# Reading an antibody interface on an interferon a3-like protein

The starting design is an antibody Fv lying across a helical, glutamate-rich face of an interferon a3-like protein from Simochromis diagramma. All structures and rankings here are computed, so they describe predicted binding rather than anything measured.

Target: MPLQDEDKLAFIVQILEEVAALFEEHRSSAPWEENTVENFLNIVNKQAEELRSCIGSHSYTTQKVQRRTEMYFKRLSNEILKKNGYSAEAWETIRNITKDHLSQCGFLVNSLGNAH

Starting design: VH: EVQLQESGPSLVKPSQTLSLTCSVTGDSFIVGKRSWIRKFPGNKLEYMGYITSMGGAAYHPSLKSRISITRDTSKNQYYLQLNSVTTEDTATYYCASSYLYVWGAGTTVTVSS VL: DIVLTQSPATLSVTPGDSVSLSCRASQSVNDVLHWYQQKSHESPRLLIKYASERLSGIPSRFSGSGSGTDFTLSINSVETEDFGMYFCQQGRRARSTFGGGTKLEIK

Predicted structure:
């Protein structure tokens, strides 16, 4: 069954926050200048903060969604970055995946606003 | 309303491990980050690091060799472990919610022989 | 690291006075600058985020301004409950830093 829009937003926020943590811990292996990485992280962190305010105080992640998110993060960290030696191409793949998630945020926020 | 409370020893000997617990109410940690910050004598604040709801962690580079932040989602708690402490680690330790909106009251830890 | 320099270190005023507290950054932090109040034996309280966004529940006598490297926290008509420490914090860099603080005390 498809997830509710709040659950979909929670998933995106979880991934954005995990991606930010990944960059902060492996920054020295990233191919970009420090300001470029910091600009990207500022966008990611501010978007995650703003989206969190759209998720109700009683919002939750089901056990199934949490397991999917953990597997997804493991895939980003292990299969894309670690197994590829933290190469520039691997980091570009992570960046592009993150940008795709960010592009979905506007539609999901609009859905939640209409439900209220 | 989100509330955070630090707990742990008030005195730790040099070279030992400092272990603190943050107990949280009013937020089930589905999203967001949970942080540790410390305030040294003389009012200097230092951001130590955070843990995400999915277990990702990021640490201040000067602490990376000896810090660990972990969580137990079933207890709605998260933890600070700081190894090999010296007298320079004497501080008031705070836990804080995502983006530092809400802080605990702090717990003072003295490192002394 | 981005150094945040707060001035003055201490500000002595009478209730009813209007004051401005300064925070200067060693390099641009854009608008990612936050202000906290900490009273004696209390936890820090976030007042202003992103230079000028006052949090819900914070009295309207508090306001923030600035961008880049120069930031100001203004308190219009100080009340007795406002005495305490004020800190700025930058979140522009992942290695976030705090200013040294300004103590607001009764004259």
């Amino acid at each position: 069954m498809p997830l509710q829009d709040e659950d979909k937003l929670a998933f995106i926020v979880q991934i954005l926050e995990e991606v930010a943590a990944l960059f902060e811990e492996h920054r020295s292996s990233a191919p970009w200048e420090e300001n470029t990485v910091e600009n990207f992280l500022n966008i990611v962190n501010k978007q995650a903060e703003e989206l969190r305010s759209c998720i109700g105080s009683h919002s939750y992640t089901t056990q199934k969604v949490q397991r999917r998110t953990e597997m997804y993060f493991k895939r980003l960290s292990n299969e894309i970055l670690k197994k590829n030696g933290y190469s520039a191409e691997a980091w570009e793949t992570i960046r592009n995946i993150t940008k795709d998630h960010l592009s979905q945020c506007g539609f999901l926020v609009n859905s939640l606003g209409n439900a209220h | 309303e989100v509330q955070l409370q630090e707990s742990g020893p008030s005195l730790v000997k040099p070279s030992q491990t400092l272990s603190l617990t943050c107990s949280v109410t009013g937020d089930s940690f589905i999203v967001g980050k949970r942080s540790w910050i410390r305030k040294f004598p003389g009012n200097k604040l230092e951001y130590m690091g955070y843990i995400t709801s999915m277990g990702g962690a990021a640490y201040h580079p000067s602490l990376k060799s000896r810090i660990s932040i972990t969580r137990d989602t079933s207890k709605n708690q998260y933890y600070l472990q700081l190894n090999s402490v010296t007298t320079e680690d004497t501080a008031t330790y705070y836990c804080a919610s995502s983006y530092l909106y809400v802080w605990g009251a702090g717990t003072t830890v003295t490192v002394s022989s | 690291d981005i150094v945040l320099t707060q001035s003055p270190a201490t500000l002595s005023v009478t209730p009813g006075d209007s004051v401005s507290l300064s925070c200067r950054a060693s390099q641009s932090v854009n608008d990612v600058l936050h202000w906290y109040q900490q009273k004696s034996h209390e936890s820090p309280r976030l007042l202003i985020k992103y230079a000028s966004e006052r949090l819900s529940g914070i009295p309207s006598r508090f306001s923030g301004s600035g961008s880049g490297t120069d930031f100001t926290l203004s308190i219009n008509s100080v009340e007795t409950e406002d005495f305490g420490m004020y800190f700025c914090q930058q979140g522009r860099r992942a290695r976030s830093t705090f200013g040294g603080g300004t103590k607001l005390e009764i004259k």

Numbering runs sequentially along each chain, not by an antibody scheme. The heavy chain covers the target's Glu17, Glu18 and Ala21, while the light chain reaches its Glu34, Asn42 and Lys46. Both meet the target's Glu49. Each variant is built on the running best, initially this design, and compared with it.

## CDR-H2 and CDR-L3

Heavy-chain Ala58 rests against the target's Glu24 and Glu25, and light-chain Arg93 pairs with its Glu34 and touches Asn35 and Glu38. What happens with Ala58Val and Arg93Phe?

Result: The ranking holds about level. Val58 contacts the target's Ala21 and Glu24, while Phe93 keeps only Glu38. The salt bridge may be dispensable, or its loss offset.

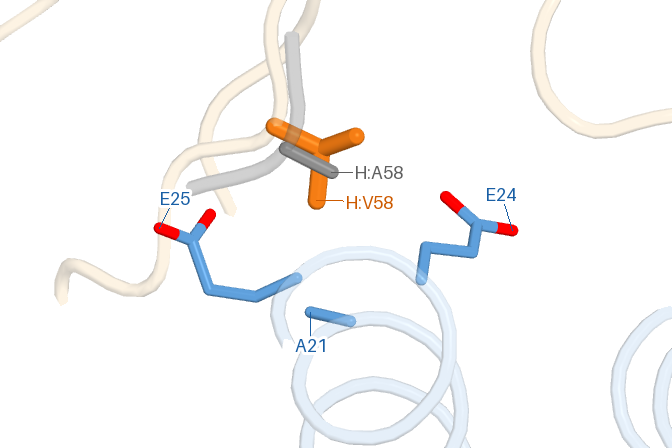
Heavy-chain Ala58Val beside target Ala21, Glu24 and Glu25, with the old side chain gray, the new one orange and target residues blue. Only one of the repeated predictions is pictured each time, with dashes for its possible hydrogen bonds; a bond that most other predictions lack is treated as absent in the text.

Heavy-chain Tyr50 packs and hydrogen-bonds with the target's Ala21 and Glu24, and light-chain Ala94 touches its Glu24 and Glu38. How do Tyr50Asp and Ala94Ser fare?

Result: They rank much as the start does. Asp50 finds no stable partner, but Ser94 hydrogen-bonds to the target's Glu24 and Arg27, perhaps compensating.

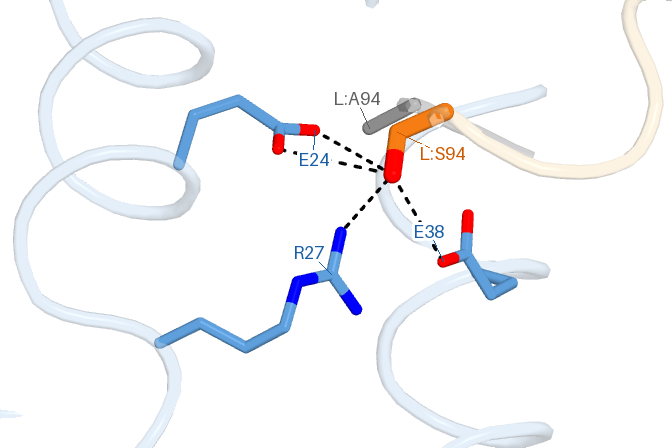
Light-chain Ala94Ser with target Glu24, Arg27 and Glu38.

## Light-chain position 50

Light-chain Tyr50 lies against the target's Lys46 and hydrogen-bonds to Glu49, while light-chain Gly91 grazes its Asn42. What follows from Tyr50Phe with Gly91Gln?

Result: Little changes in rank. Phe50 keeps the packing but has no hydroxyl for the bond, and Gln91 makes no lasting contact. That bond appears optional.

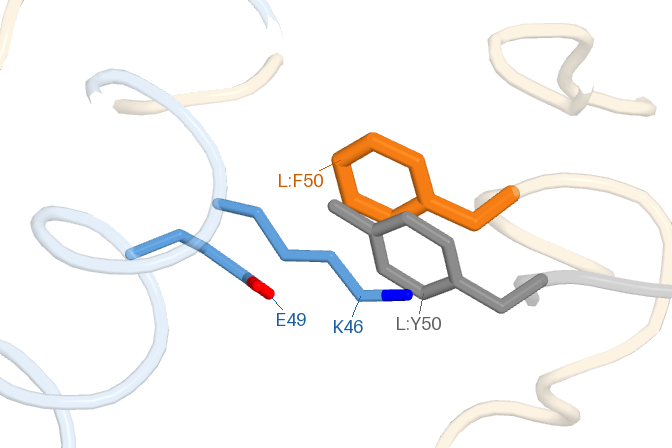
Light-chain Tyr50Phe with target Lys46 and Glu49.

What about light-chain Tyr50His at that same site, together with Tyr59Phe in the heavy chain, where the backbone bonds to the target's Glu25?

Result: The variant ranks neither higher nor lower. His50 keeps the bond to the target's Glu49 without the Lys46 packing, and Phe59 disengages. Neither lost contact looks essential.

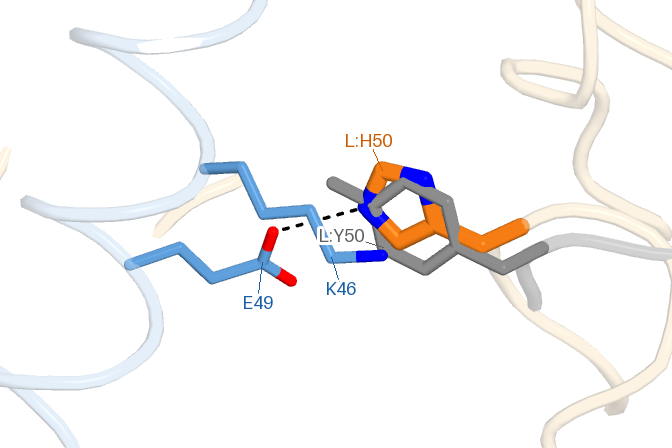
Light-chain Tyr50His with target Lys46 and Glu49.

## The heavy-chain loops and CDR-L3

Return to heavy-chain Ala58, beside the target's Glu24 and Glu25, and light-chain Arg93, paired with its Glu34. Where does Ala58Val with Arg93Gly land?

Result: It ranks higher and becomes the running best, carrying both edits forward. Val58 again meets the target's Ala21 and Glu24, and Gly93 only brushes Glu24. Light-chain Val32 and Arg92 gain packing against the target's Asn42 and Asn45, respectively. Since the Val58 and Phe93 variant stays level, glycine suits this background better than phenylalanine, possibly by letting the loop settle differently. Valine's own contribution remains unknown.

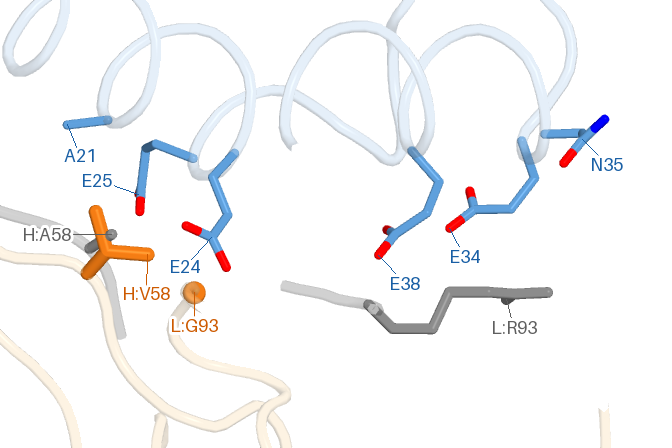
Heavy-chain Ala58Val and light-chain Arg93Gly with target Ala21, Glu24, Glu25, Glu34, Asn35 and Glu38.

Heavy-chain Ile30 bonds through its backbone to the target's Gln14, and heavy-chain Thr52 hydrogen-bonds to its Glu18. Do Ile30Leu and Thr52Val shift the ranking?

Result: Not appreciably. Leu30 just skims the target's Gln66. Val52, shaped like threonine but nonpolar, packs against Glu18 and Ala21, which may make up for the missing bond.

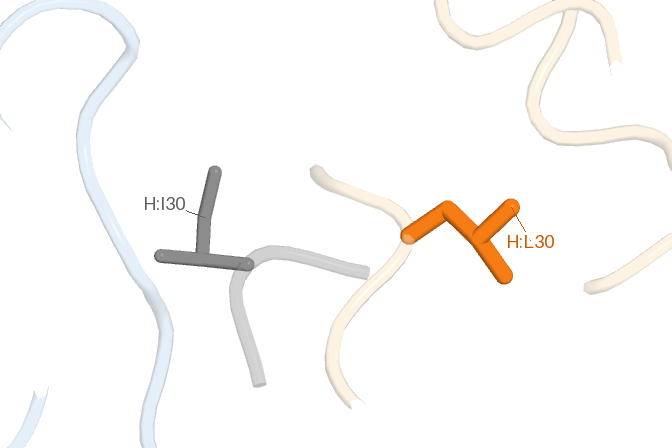
Heavy-chain Ile30Leu, with the old binder overlaid on the new pose and no target residue near enough to draw.

Heavy-chain Val31 nestles among the target's Ala10, Val13, Arg52 and Ile55, and heavy-chain Tyr101 packs and bonds with its Glu49. What do Val31Ile and Tyr101Asp do?

Result: The rank is essentially unchanged. Ile31 contacts the target's Ala10, Val13 and Gln14, and Asp101 leaves Glu49. A salt bridge from light-chain Lys49 to that glutamate may cover the loss.

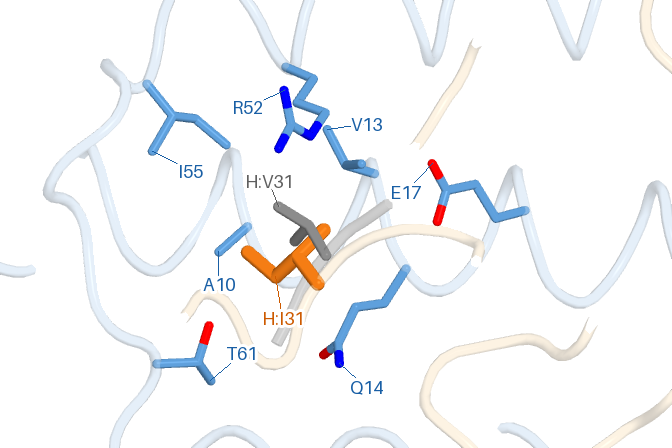
Heavy-chain Val31Ile with target Ala10, Val13, Gln14, Glu17, Arg52, Ile55 and Thr61.

Heavy-chain Val58 touches the target's Ala21 and Glu24, while light-chain Arg95 pairs with its Glu34 but sits against the like-charged Arg27. How does Val58Met with Arg95Glu compare?

Result: It ties, roughly, with the running best. Met58 lies along the target's Glu24 and Glu25, and Glu95 hardly makes contact. Losing an attraction and a repulsion together may cancel out.

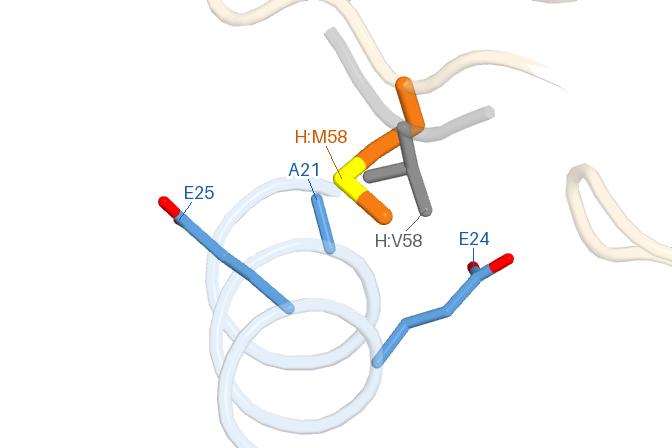
Heavy-chain Val58Met with target Ala21, Glu24 and Glu25.

## Around the target's Asn39 to Arg52

Light-chain Asn30 is at the fringe of the target's Asn39 and Asn42, and light-chain Lys49 scarcely reaches its Glu49. What comes of Asn30His and Lys49Pro?

Result: No real movement in rank. Both new residues remain just as marginal, which probably explains the tolerance.

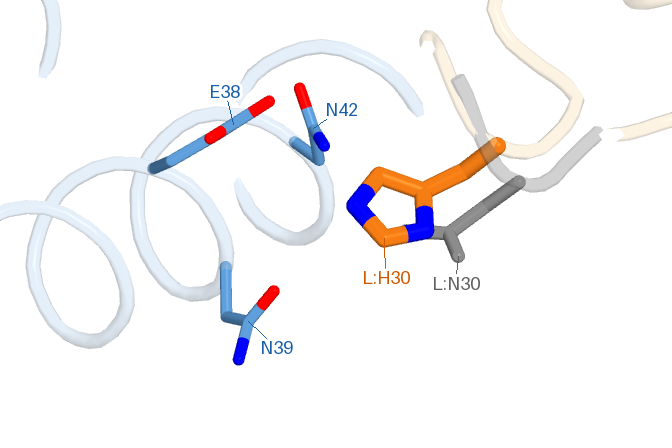
Light-chain Asn30His with target Glu38, Asn39 and Asn42.

Heavy-chain Val58 contacts the target's Ala21 and Glu24, and light-chain Tyr50 now packs against both Lys46 and Glu49, bonding to the latter. What about Val58His with Tyr50Leu?

Result: This variant ranks far lower. The pose shifts, His58 hydrogen-bonds to the target's Glu18 while still touching Ala21, and Leu50 loses steady contact. The rigid, polar ring may favor a poorer placement, but this pair alone cannot assign the blame.

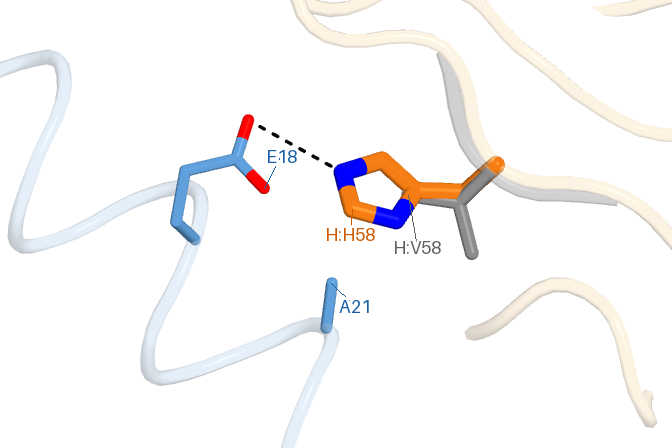
Heavy-chain Val58His with target Glu18 and Ala21, the old binder overlaid on the new pose.

Heavy-chain Asp27 forms a salt bridge with the target's Arg52, and the heavy-chain Gly32 backbone bonds to its Glu17. Where do Asp27Thr and Gly32Lys leave the design?

Result: At about the same rank. Thr27 loses contact, and Lys32 sits against the target's Arg52, positive beside positive. The contacts do not explain why this is tolerated.

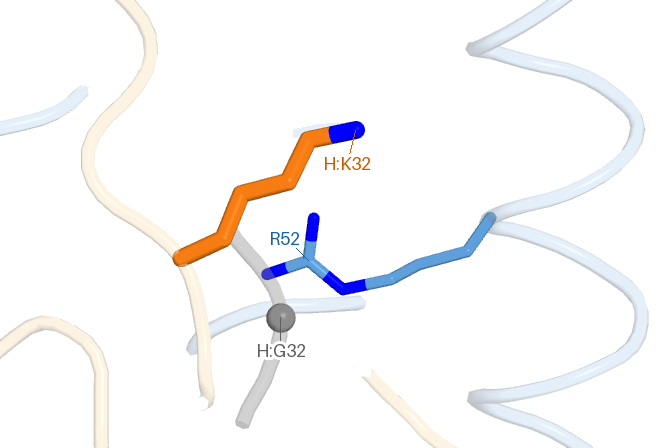
Heavy-chain Gly32Lys with target Arg52, the old binder overlaid on the new pose.

Heavy-chain Ala57 lightly touches the target's Glu25, and light-chain Tyr50 engages its Lys46 and Glu49. How does Ala57Ser with Tyr50Leu turn out?

Result: It keeps pace with the running best. Ser57 stays peripheral, and Leu50 packs against the target's Lys46. Leucine is thus tolerable here, suggesting that the earlier drop comes from heavy-chain His58, alone or in combination.

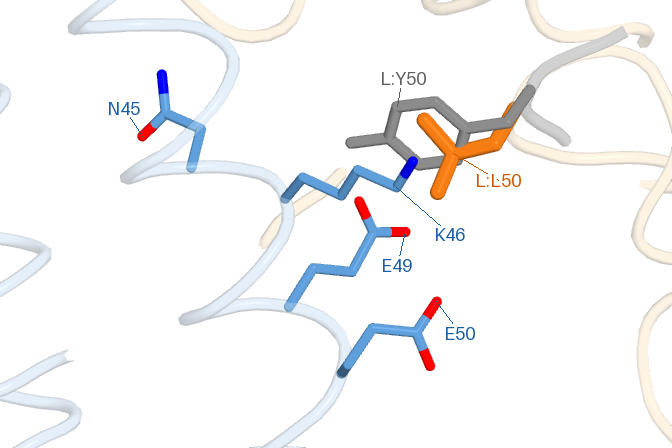
Light-chain Tyr50Leu with target Asn45, Lys46, Glu49 and Glu50.

Light-chain Asp31 pairs with the target's Lys46, while light-chain Lys49 makes only glancing contact with its Glu49. What is the effect of Asp31Lys and Lys49His?

Result: The ranking stays put. Lys31 has no stable partner and His49 hydrogen-bonds to the target's Glu49, so one polar contact may replace another.

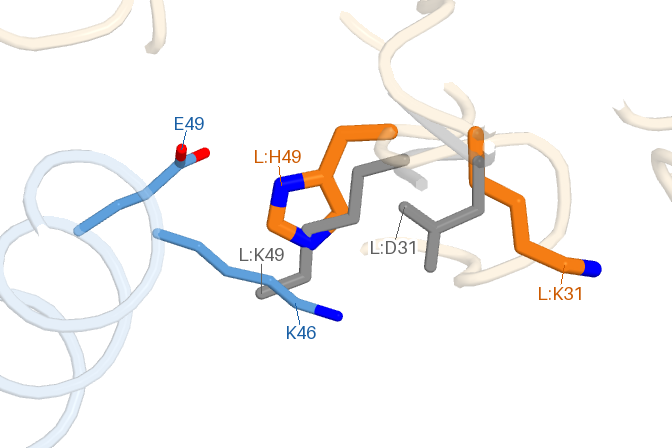
Light-chain Lys49His and Asp31Lys with target Lys46 and Glu49.

## CDR-L3, CDR-H1 and CDR-H2

Light-chain Arg92 touches the target's Asn45 and pairs with Glu49, and light-chain Arg95 pairs with its Glu34 beside Arg27. What if they become Arg92His and Arg95His?

Result: The two designs rank about equally. His92 hydrogen-bonds to the target's Glu38 and Asn42, and His95 to its Arg27. These bonds, with relief of the like-charge pairing, may offset the lost salt bridges.

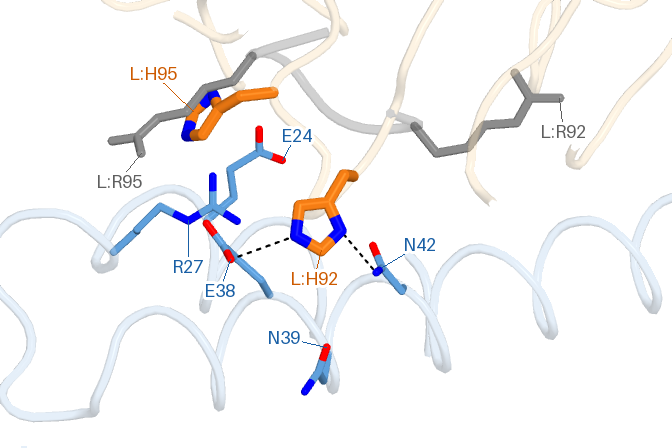
Light-chain Arg92His and Arg95His with target Glu24, Arg27, Glu38, Asn39 and Asn42, the old binder overlaid on the new pose.

Heavy-chain Val31 packs among the target's Ala10, Val13, Arg52 and Ile55. Heavy-chain Met54 touches its Thr69, Glu70 and Glu18, with a backbone bond to the last. What do Val31Arg and Met54Leu bring?

Result: The pair ranks higher, and both edits enter the running best. Arg31 trades the packing for a backbone bond to the target's Arg52. Leu54 keeps methionine's contacts and adds the target's Phe73, while heavy-chain Ser53 bonds to Glu18. Branched leucine may fit this patch more snugly, yet Met54 also reaches Phe73 in several level variants. The contacts do not settle which edit matters.

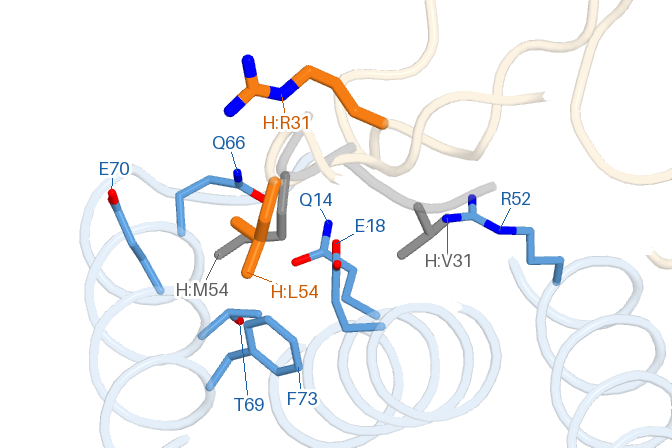
Heavy-chain Met54Leu and Val31Arg with target Gln14, Glu18, Arg52, Gln66, Thr69, Glu70 and Phe73.

## The whole interface

The best design overall carries heavy-chain Val31Arg, Met54Leu and Ala58Val with light-chain Arg93Gly. It ranks higher than the start, and its interface is predicted with confidence.

Final design: VH: EVQLQESGPSLVKPSQTLSLTCSVTGDSFIRGKRSWIRKFPGNKLEYMGYITSLGGAVYHPSLKSRISITRDTSKNQYYLQLNSVTTEDTATYYCASSYLYVWGAGTTVTVSS VL: DIVLTQSPATLSVTPGDSVSLSCRASQSVNDVLHWYQQKSHESPRLLIKYASERLSGIPSRFSGSGSGTDFTLSINSVETEDFGMYFCQQGRGARSTFGGGTKLEIK

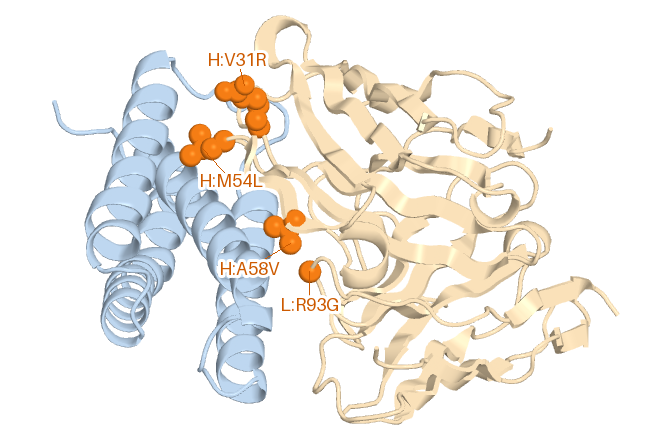
The final complex, with the target pale blue, the binder pale orange and side chains that differ from the start as orange spheres.

The predictions favor a binder that combines hydrogen-bond donors for the target's glutamates with compact nonpolar packing. Heavy-chain Thr52, Ser53 and the backbone at 54 surround the target's Glu18. Heavy-chain tyrosines 50, 99 and 101 bond to its Glu24, Glu17 and Glu49, respectively, and light-chain Tyr50 and Arg92 also hold Glu49. Acidic light-chain Asp31 and Glu53 meet the target's Lys46. Many of these polar contacts can be traded with little predicted cost.

The favored pairings are heavy-chain Leu54, against the target's Thr69 and Phe73, with heavy-chain Arg31, and heavy-chain Val58, over its Ala21, with light-chain Gly93. The predictions argue against histidine at heavy-chain 58, at least alongside light-chain Leu50, and prefer glycine to a bulky phenylalanine at light-chain 93.